The target is mitochondrial ATP synthase subunit delta from Schizosaccharomyces.

Target sequence: MFRLSNYMLRKSQFPQGLVRAPFGIRGYAQAVQKNEKLVLSMALPYQTIYEKVPVTQVDIPAEDGEMGILKDHVPMIQCLKPGVISVTDESSNKSKYFISGGFAVQQPSNELSITVPEAYKLEDFSSSVANQLLEKHKAEMNSSDEGVAAEAAVRVSVLESLVRALK

Starting nanobody, numbered sequentially like the target: QVQLVESGGGLVRTGGSLRLSCAASGSSFVVNAMKWYRQAPGLQREWIATINNKRDPEYASSVEGRFTGSRENEETVYLYLNNLEPEDTAVYYCEVYDILDGTSYWGQGTQVTVSS

Folding the sequences together gives this model.
């Protein structure tokens, strides 16, 4: 009937006691609304890639390991590492994006929010360039300059993930 | 070590055109998508275009249809600014993001001033 929120369920640091709407009307505590489908929002600082789009599954390169998110996934917050985000739409088409990091938040409502500094479609990469750079940086891991070797190891780790994704 | 240099800015009348260029040196990137941004006085920097290596360029709605991007080679891109308006007055920057280390590299910018 009325969609009034219970003040006790809102962000109130100083409850004002129970508040009745005009006598004869009671507010109900409302459970978090839950979408029937997984709903994806994915954004860069300058561009929205998905804005509340129903999807079947999203695979993310979480810091704790790669994971797939479907509807009714438990709520979570994940830090993302360099790797591939794969979005499976309701027609079973997959869109794949390579990212350098970010955050993913799954809410009880089946809303998944992903924020990344940048995302490139996998089709934007050249497998030949990626493999050339991988070989270059692998050689640099043998440098007697420890700073050069350490930087190269980081680049190799990212490039190995990218090359696997491009196969 | 990566250096980006914008050029081609200047003073132009309303309705006029300019060609901006951005030249990158000092690195090979695994993906070479060069972006254009602009910043008007007192405003936040605004993304306006991405010049992809393989795919067609992408544009912000504020400039679509008036600005056209193109690539000369792996190191150099252009942005053609057509039908310029006073609201297009800004410093124009190019940027490239190195996904291997998570760093954005920026040029120093080129001033575009559109007079009525």

All structures here were computer models, and the effects on binding were predicted from them rather than measured.

Once K35L+Y97W+I99L was in the sequence, predicted affinity was far lower. In the parent, the binder's K35 formed a salt bridge with target E118, its Y97 hydrogen-bonded to target S100 and Y120, and its I99 lay against target F98, I99, S100 and Y120. This design could not be placed reliably on the target. Leucine cannot make a salt bridge and tryptophan needs extra room, but no single substitution could be blamed.

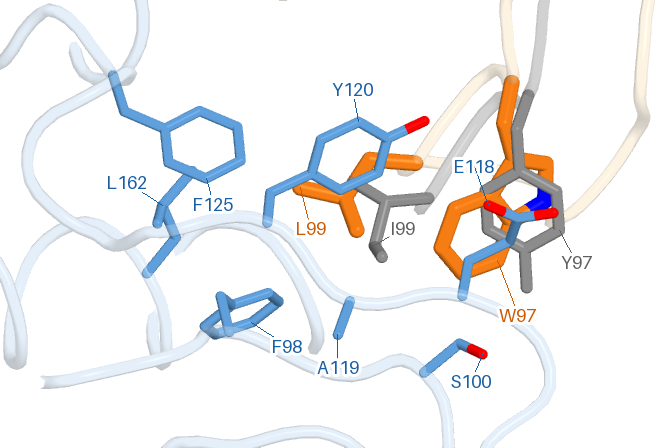
Y97W and I99L near target F98, S100, E118 and Y120, with old side chains in gray, new ones in orange and target residues in blue. Throughout, dashed lines are the polar contacts of just the one model drawn; the text counts only contacts that most of the models share.

The Y97H design's predicted binding paralleled the parent's. Histidine at this CDR3 position still touched target E118 but gave up tyrosine's contacts with S100 and Y120. Elsewhere, the binder's R55 settled against target K121 and its E58 hydrogen-bonded to target Q47, which may have compensated. A smaller polar ring seemed tolerable, but the parent was kept.

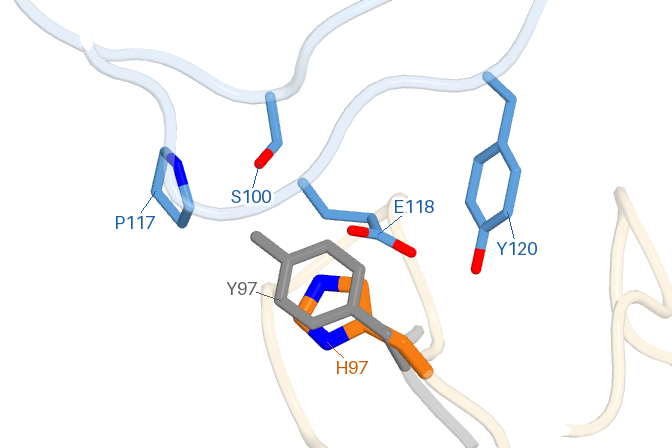
Y97H beside target S100, P117, E118 and Y120.

The binder was altered by I99E, and its modelled grip was greatly loosened. Isoleucine had occupied a largely hydrophobic site involving the target's F98, I99 and Y120, whereas the glutamate design found no dependable binding position. Burying a carboxylate among such side chains probably cost too much, since it would shed water without gaining a charged partner.

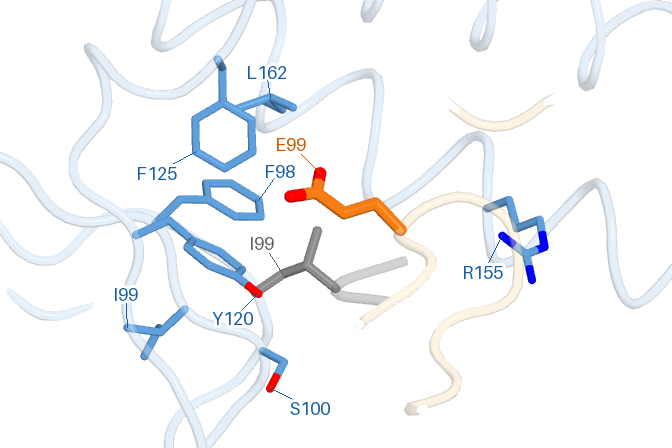
I99E, overlaid on the parent's pose, among target F98, I99, Y120 and F125.

Introducing Y97R+D98A+L100Y into CDR3 sharply lowered predicted affinity. R97 made a salt bridge with target E118 but dropped tyrosine's contacts with S100 and Y120. A98 could not continue aspartate's salt bridge with target R155, and the binder's D101 lost its own bridge to that residue. Y100 touched target R155 and V158 but, unlike leucine, missed L159. The new charge pair apparently could not offset these combined losses.

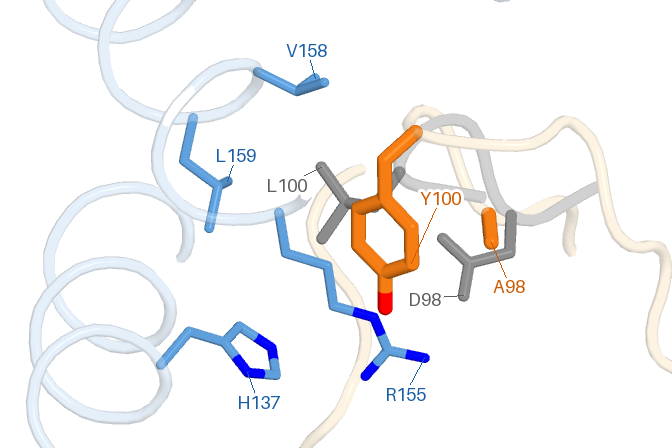
D98A and L100Y near target H137, R155, V158 and L159.

The calculations indicated that K35E+L100Y strongly disfavored complex formation. No trustworthy pose emerged, so the new contacts were unknown. In CDR1, glutamate would put a like charge where lysine had paired with target E118. In CDR3, tyrosine might fit poorly where leucine had nestled against the helix bearing target V158 and L159. Either or both could have been responsible.

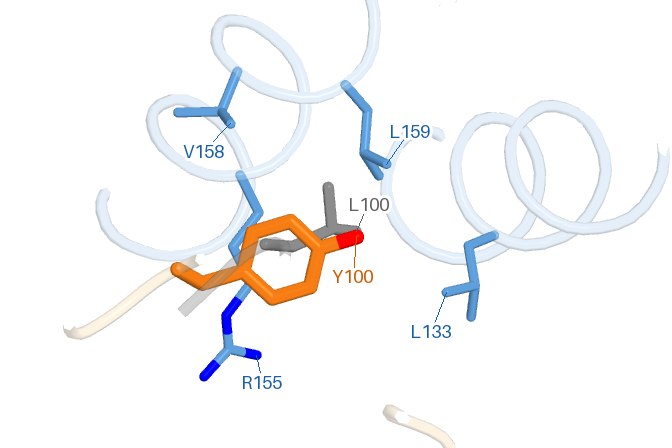
L100Y beside target L133, R155, V158 and L159.

With D101F in the sequence, predicted affinity was essentially unchanged. The CDR3 aspartate's salt bridge with target R155 gave way to a ring lying against target E151, V154 and R155. Broader packing seemed to be a fair exchange for the charge pair, and the parent retained D101.

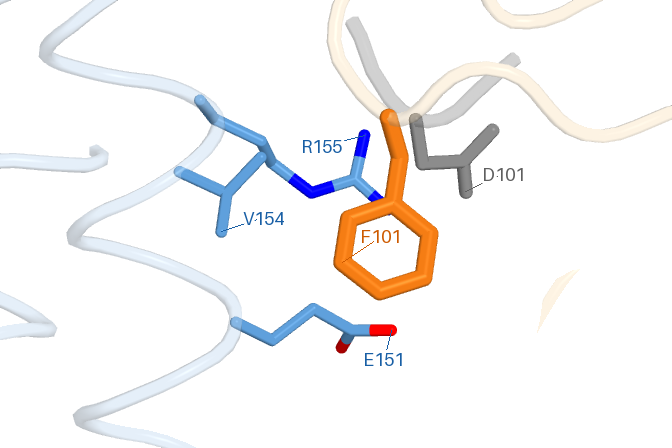
D101F against target E151, V154 and R155.

The V30S+I99F design outperformed the parent in predicted binding and replaced it. In CDR3, F99 kept isoleucine's contacts with target F98 and Y120 and reached further, to F125, V158 and L162. In CDR1, S30 only grazed target V129 and L133, where valine had packed against F125, A130, L133 and L162. Nearby contacts also rearranged: the binder's framework Y37 and R45 met target Y46 in place of K35 and W47, while its K54 lost a hydrogen bond to the target's F125 backbone. Fuller occupation of the hydrophobic site by F99 was a plausible explanation, although the substitutions came together.

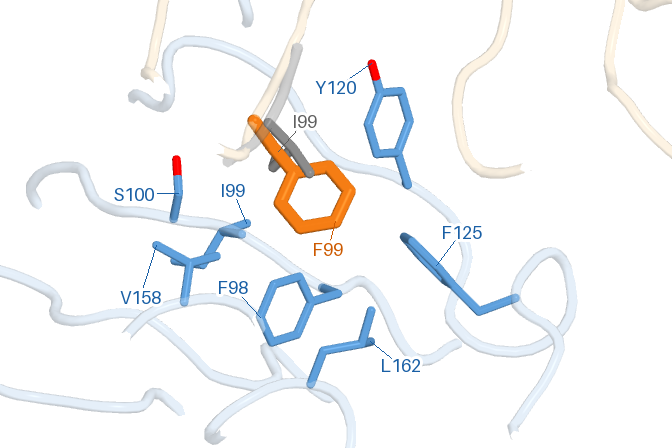
I99F among target F98, Y120, F125, V158 and L162.

The binder was next altered by F29L+N52Y+G102R, which tightened its modelled grip and made this design the parent. L29 in CDR1 reached target L133 and R102 in CDR3 reached target S100, both from positions that had made no lasting contact. In CDR2, asparagine had merely brushed target D124, whereas the larger Y52 lay against both D124 and Y120. The added contact surface probably helped, even though the binder's V31 left target F125, but the credit could not be divided.

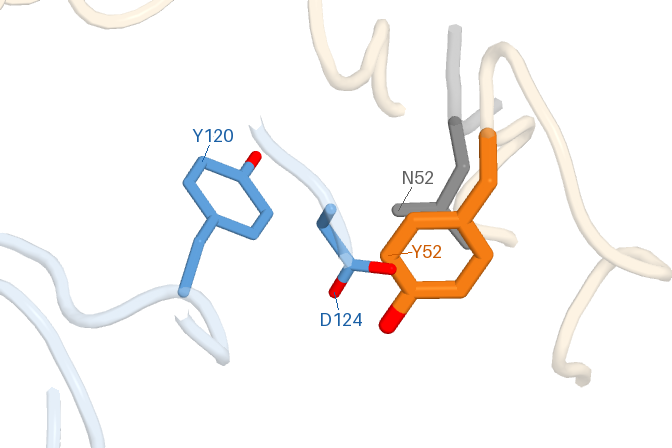
N52Y beside target Y120 and D124.

Introducing Y97R alone greatly lowered predicted affinity. Arginine again paired with target E118, at the expense of tyrosine's hydrogen bond to S100 and its packing on P117. The binder's K35 also lost contact with target Q47 and Y120, and its Y37 with target Y46. Given that histidine had been tolerated, this position seemed to prefer a compact, flat ring to a long, charged chain, which may have crowded K35 at the same glutamate.

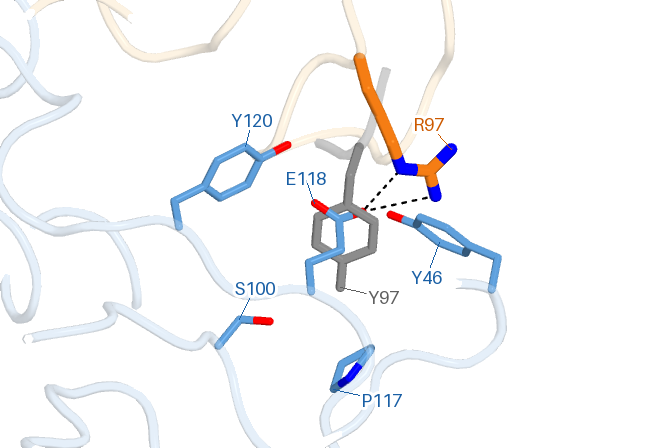
Y97R near target Y46, S100, P117, E118 and Y120.

In the calculations, R55G disfavored complex formation. Removing this CDR2 side chain erased its salt bridge with target D124, and glycine made no persistent contact instead. The binder's Y52 also moved from target Y120 to K121. The lost charge pair was the simplest explanation, though glycine may also have made the loop more flexible.

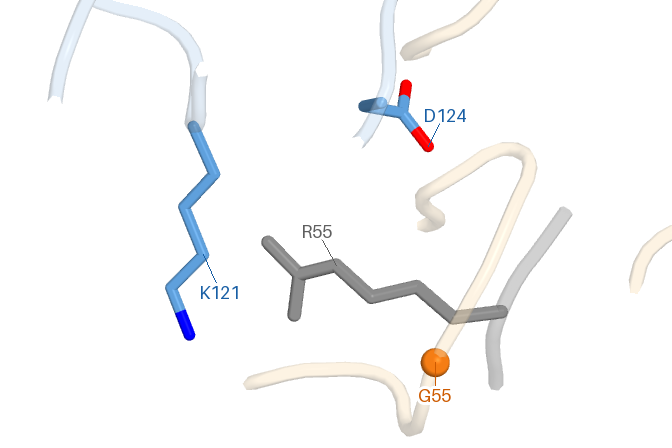
R55G next to target K121 and D124.

Once F99T was in the sequence, predicted affinity fell steeply. In the parent, phenylalanine had rested against the target's F98, I99, E118, Y120 and F125; with threonine, modelling gave no convincing pose. A small, polar side chain presumably left the site underfilled. Together with the glutamate result, this pointed to a need for hydrophobic bulk at binder position 99.

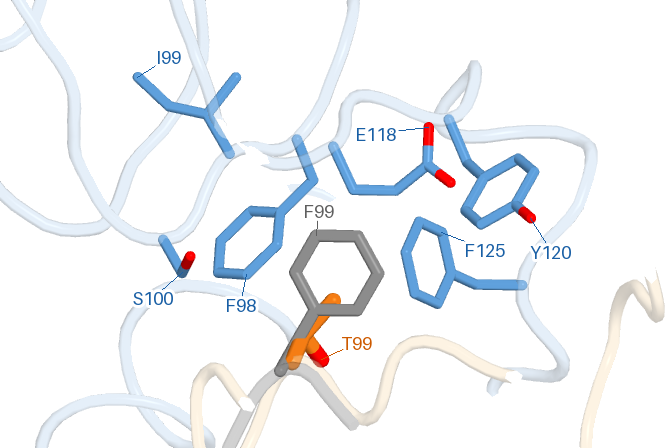
F99T, overlaid on the parent's pose, among target F98, I99, Y120 and F125.

Predicted binding of the L29F design was on a par with the parent's. The restored CDR1 phenylalanine only skimmed target L133, which leucine had packed against. That contact therefore seemed to matter little, and the earlier gain from F29L+N52Y+G102R more likely came from one or both of the other substitutions. L29 stayed in the parent.

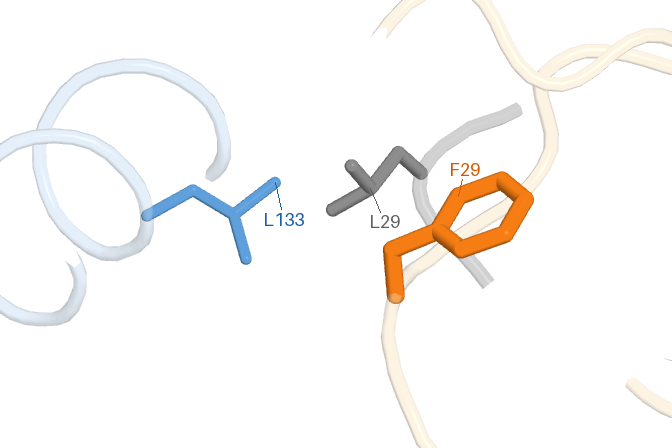
L29F beside target L133.

The binder was altered by N32R+Y97Q, and its grip was predicted to be much looser. In CDR1, R32 kept asparagine's contacts with target D124 and F125, adding a salt bridge to D124 and packing on Y120. Q97, however, held none of tyrosine's contacts with target S100, P117 and E118. The binder shifted on the target, and its K35 lost the salt bridge to target E118. This fitted a preference for a ring at position 97, although R32 could equally have caused the shift.

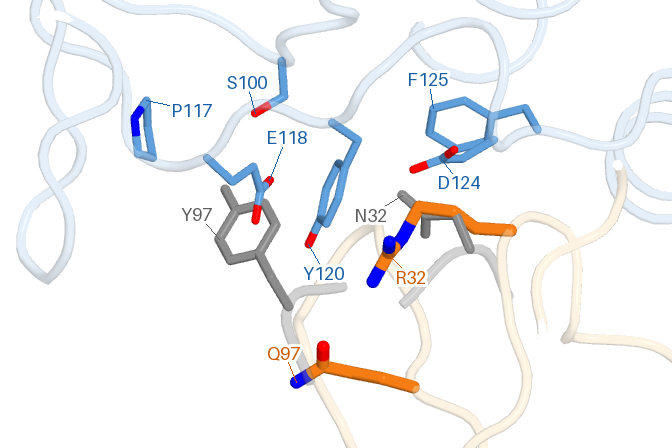
N32R and Y97Q near target S100, E118, Y120, D124 and F125.

Introducing S30V raised predicted affinity, and the design became the parent. Serine had made no sustained contact, whereas the restored CDR1 valine packed against target F125, A130 and L162 and formed a backbone-to-backbone hydrogen bond with S126. The binder's V31 also settled against target Y120 and F125, while its N32 and R102 lost contacts. A small hydrophobic side chain apparently seated the loop better. This suggested that the earlier V30S+I99F gain had come from F99, in spite of the serine.

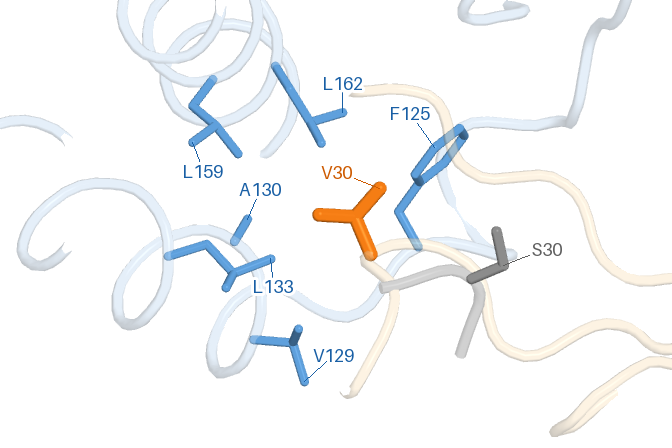
S30V, with the old binder overlaid on the new pose, near target F125, A130, L133 and L162.

The calculations indicated that S28E was about neutral toward complex formation. Serine and glutamate both touched target V129 from this CDR1 position, and the added charge found no salt-bridge partner. The side chain probably pointed largely into solvent, and S28 was retained.

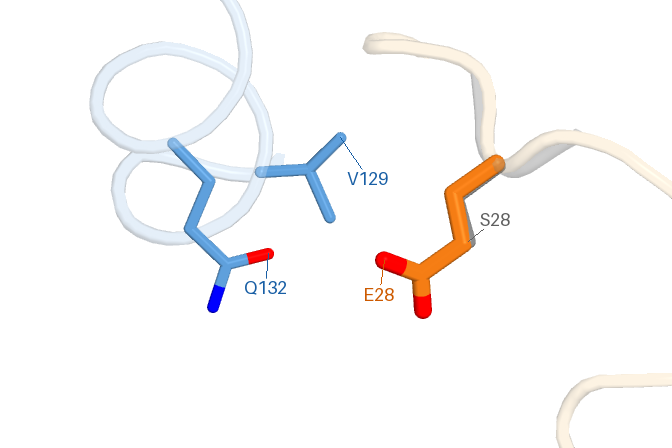
S28E near target V129 and Q132.

The best design overall carried F29L+N52Y+I99F+G102R, with valine restored at position 30. It was predicted to bind far better than the starting nanobody, through a confidently modelled interface.

Final sequence: QVQLVESGGGLVRTGGSLRLSCAASGSSLVVNAMKWYRQAPGLQREWIATIYNKRDPEYASSVEGRFTGSRENEETVYLYLNNLEPEDTAVYYCEVYDFLDRTSYWGQGTQVTVSS

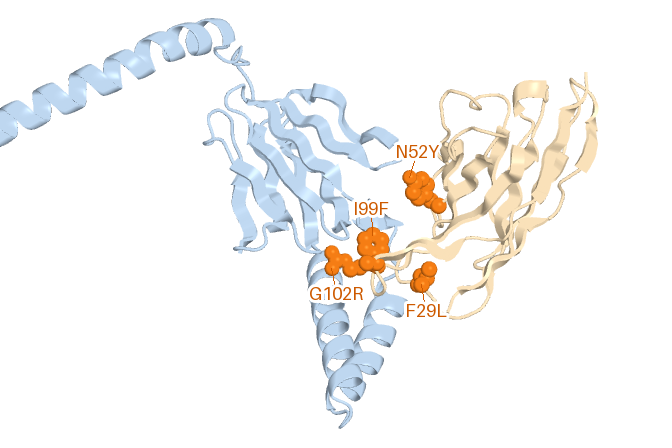
The final complex, with the target in pale blue, the binder in pale orange and side chains that differ from the start as orange spheres.

Taken together, the predictions favored hydrophobic packing around the target's F98, Y120 and F125. Binder position 99 was central and needed a sizeable nonpolar side chain, with phenylalanine the best supported. Valine at binder position 30 extended that packing to target A130 and L162. Position 97 suited tyrosine, or histidine in the starting design, beside target E118. Around this core, the predictions favored keeping the binder's R55 for target D124. They also supported keeping its K35 for target E118, Y52 for target Y120 and D124, and L100 for target V158 and L159, though those three were changed only in combinations. Binder positions 28, 29 and 101 accepted the alternatives tried without gain.

The substitutions to avoid, on these predictions, were charged or small polar residues at position 99, arginine at 97, glycine at 55 and serine at 30. New salt bridges did not rescue designs that gave up tyrosine's contacts at 97, so added charges looked like a poor substitute for side chains that fitted the target's surface.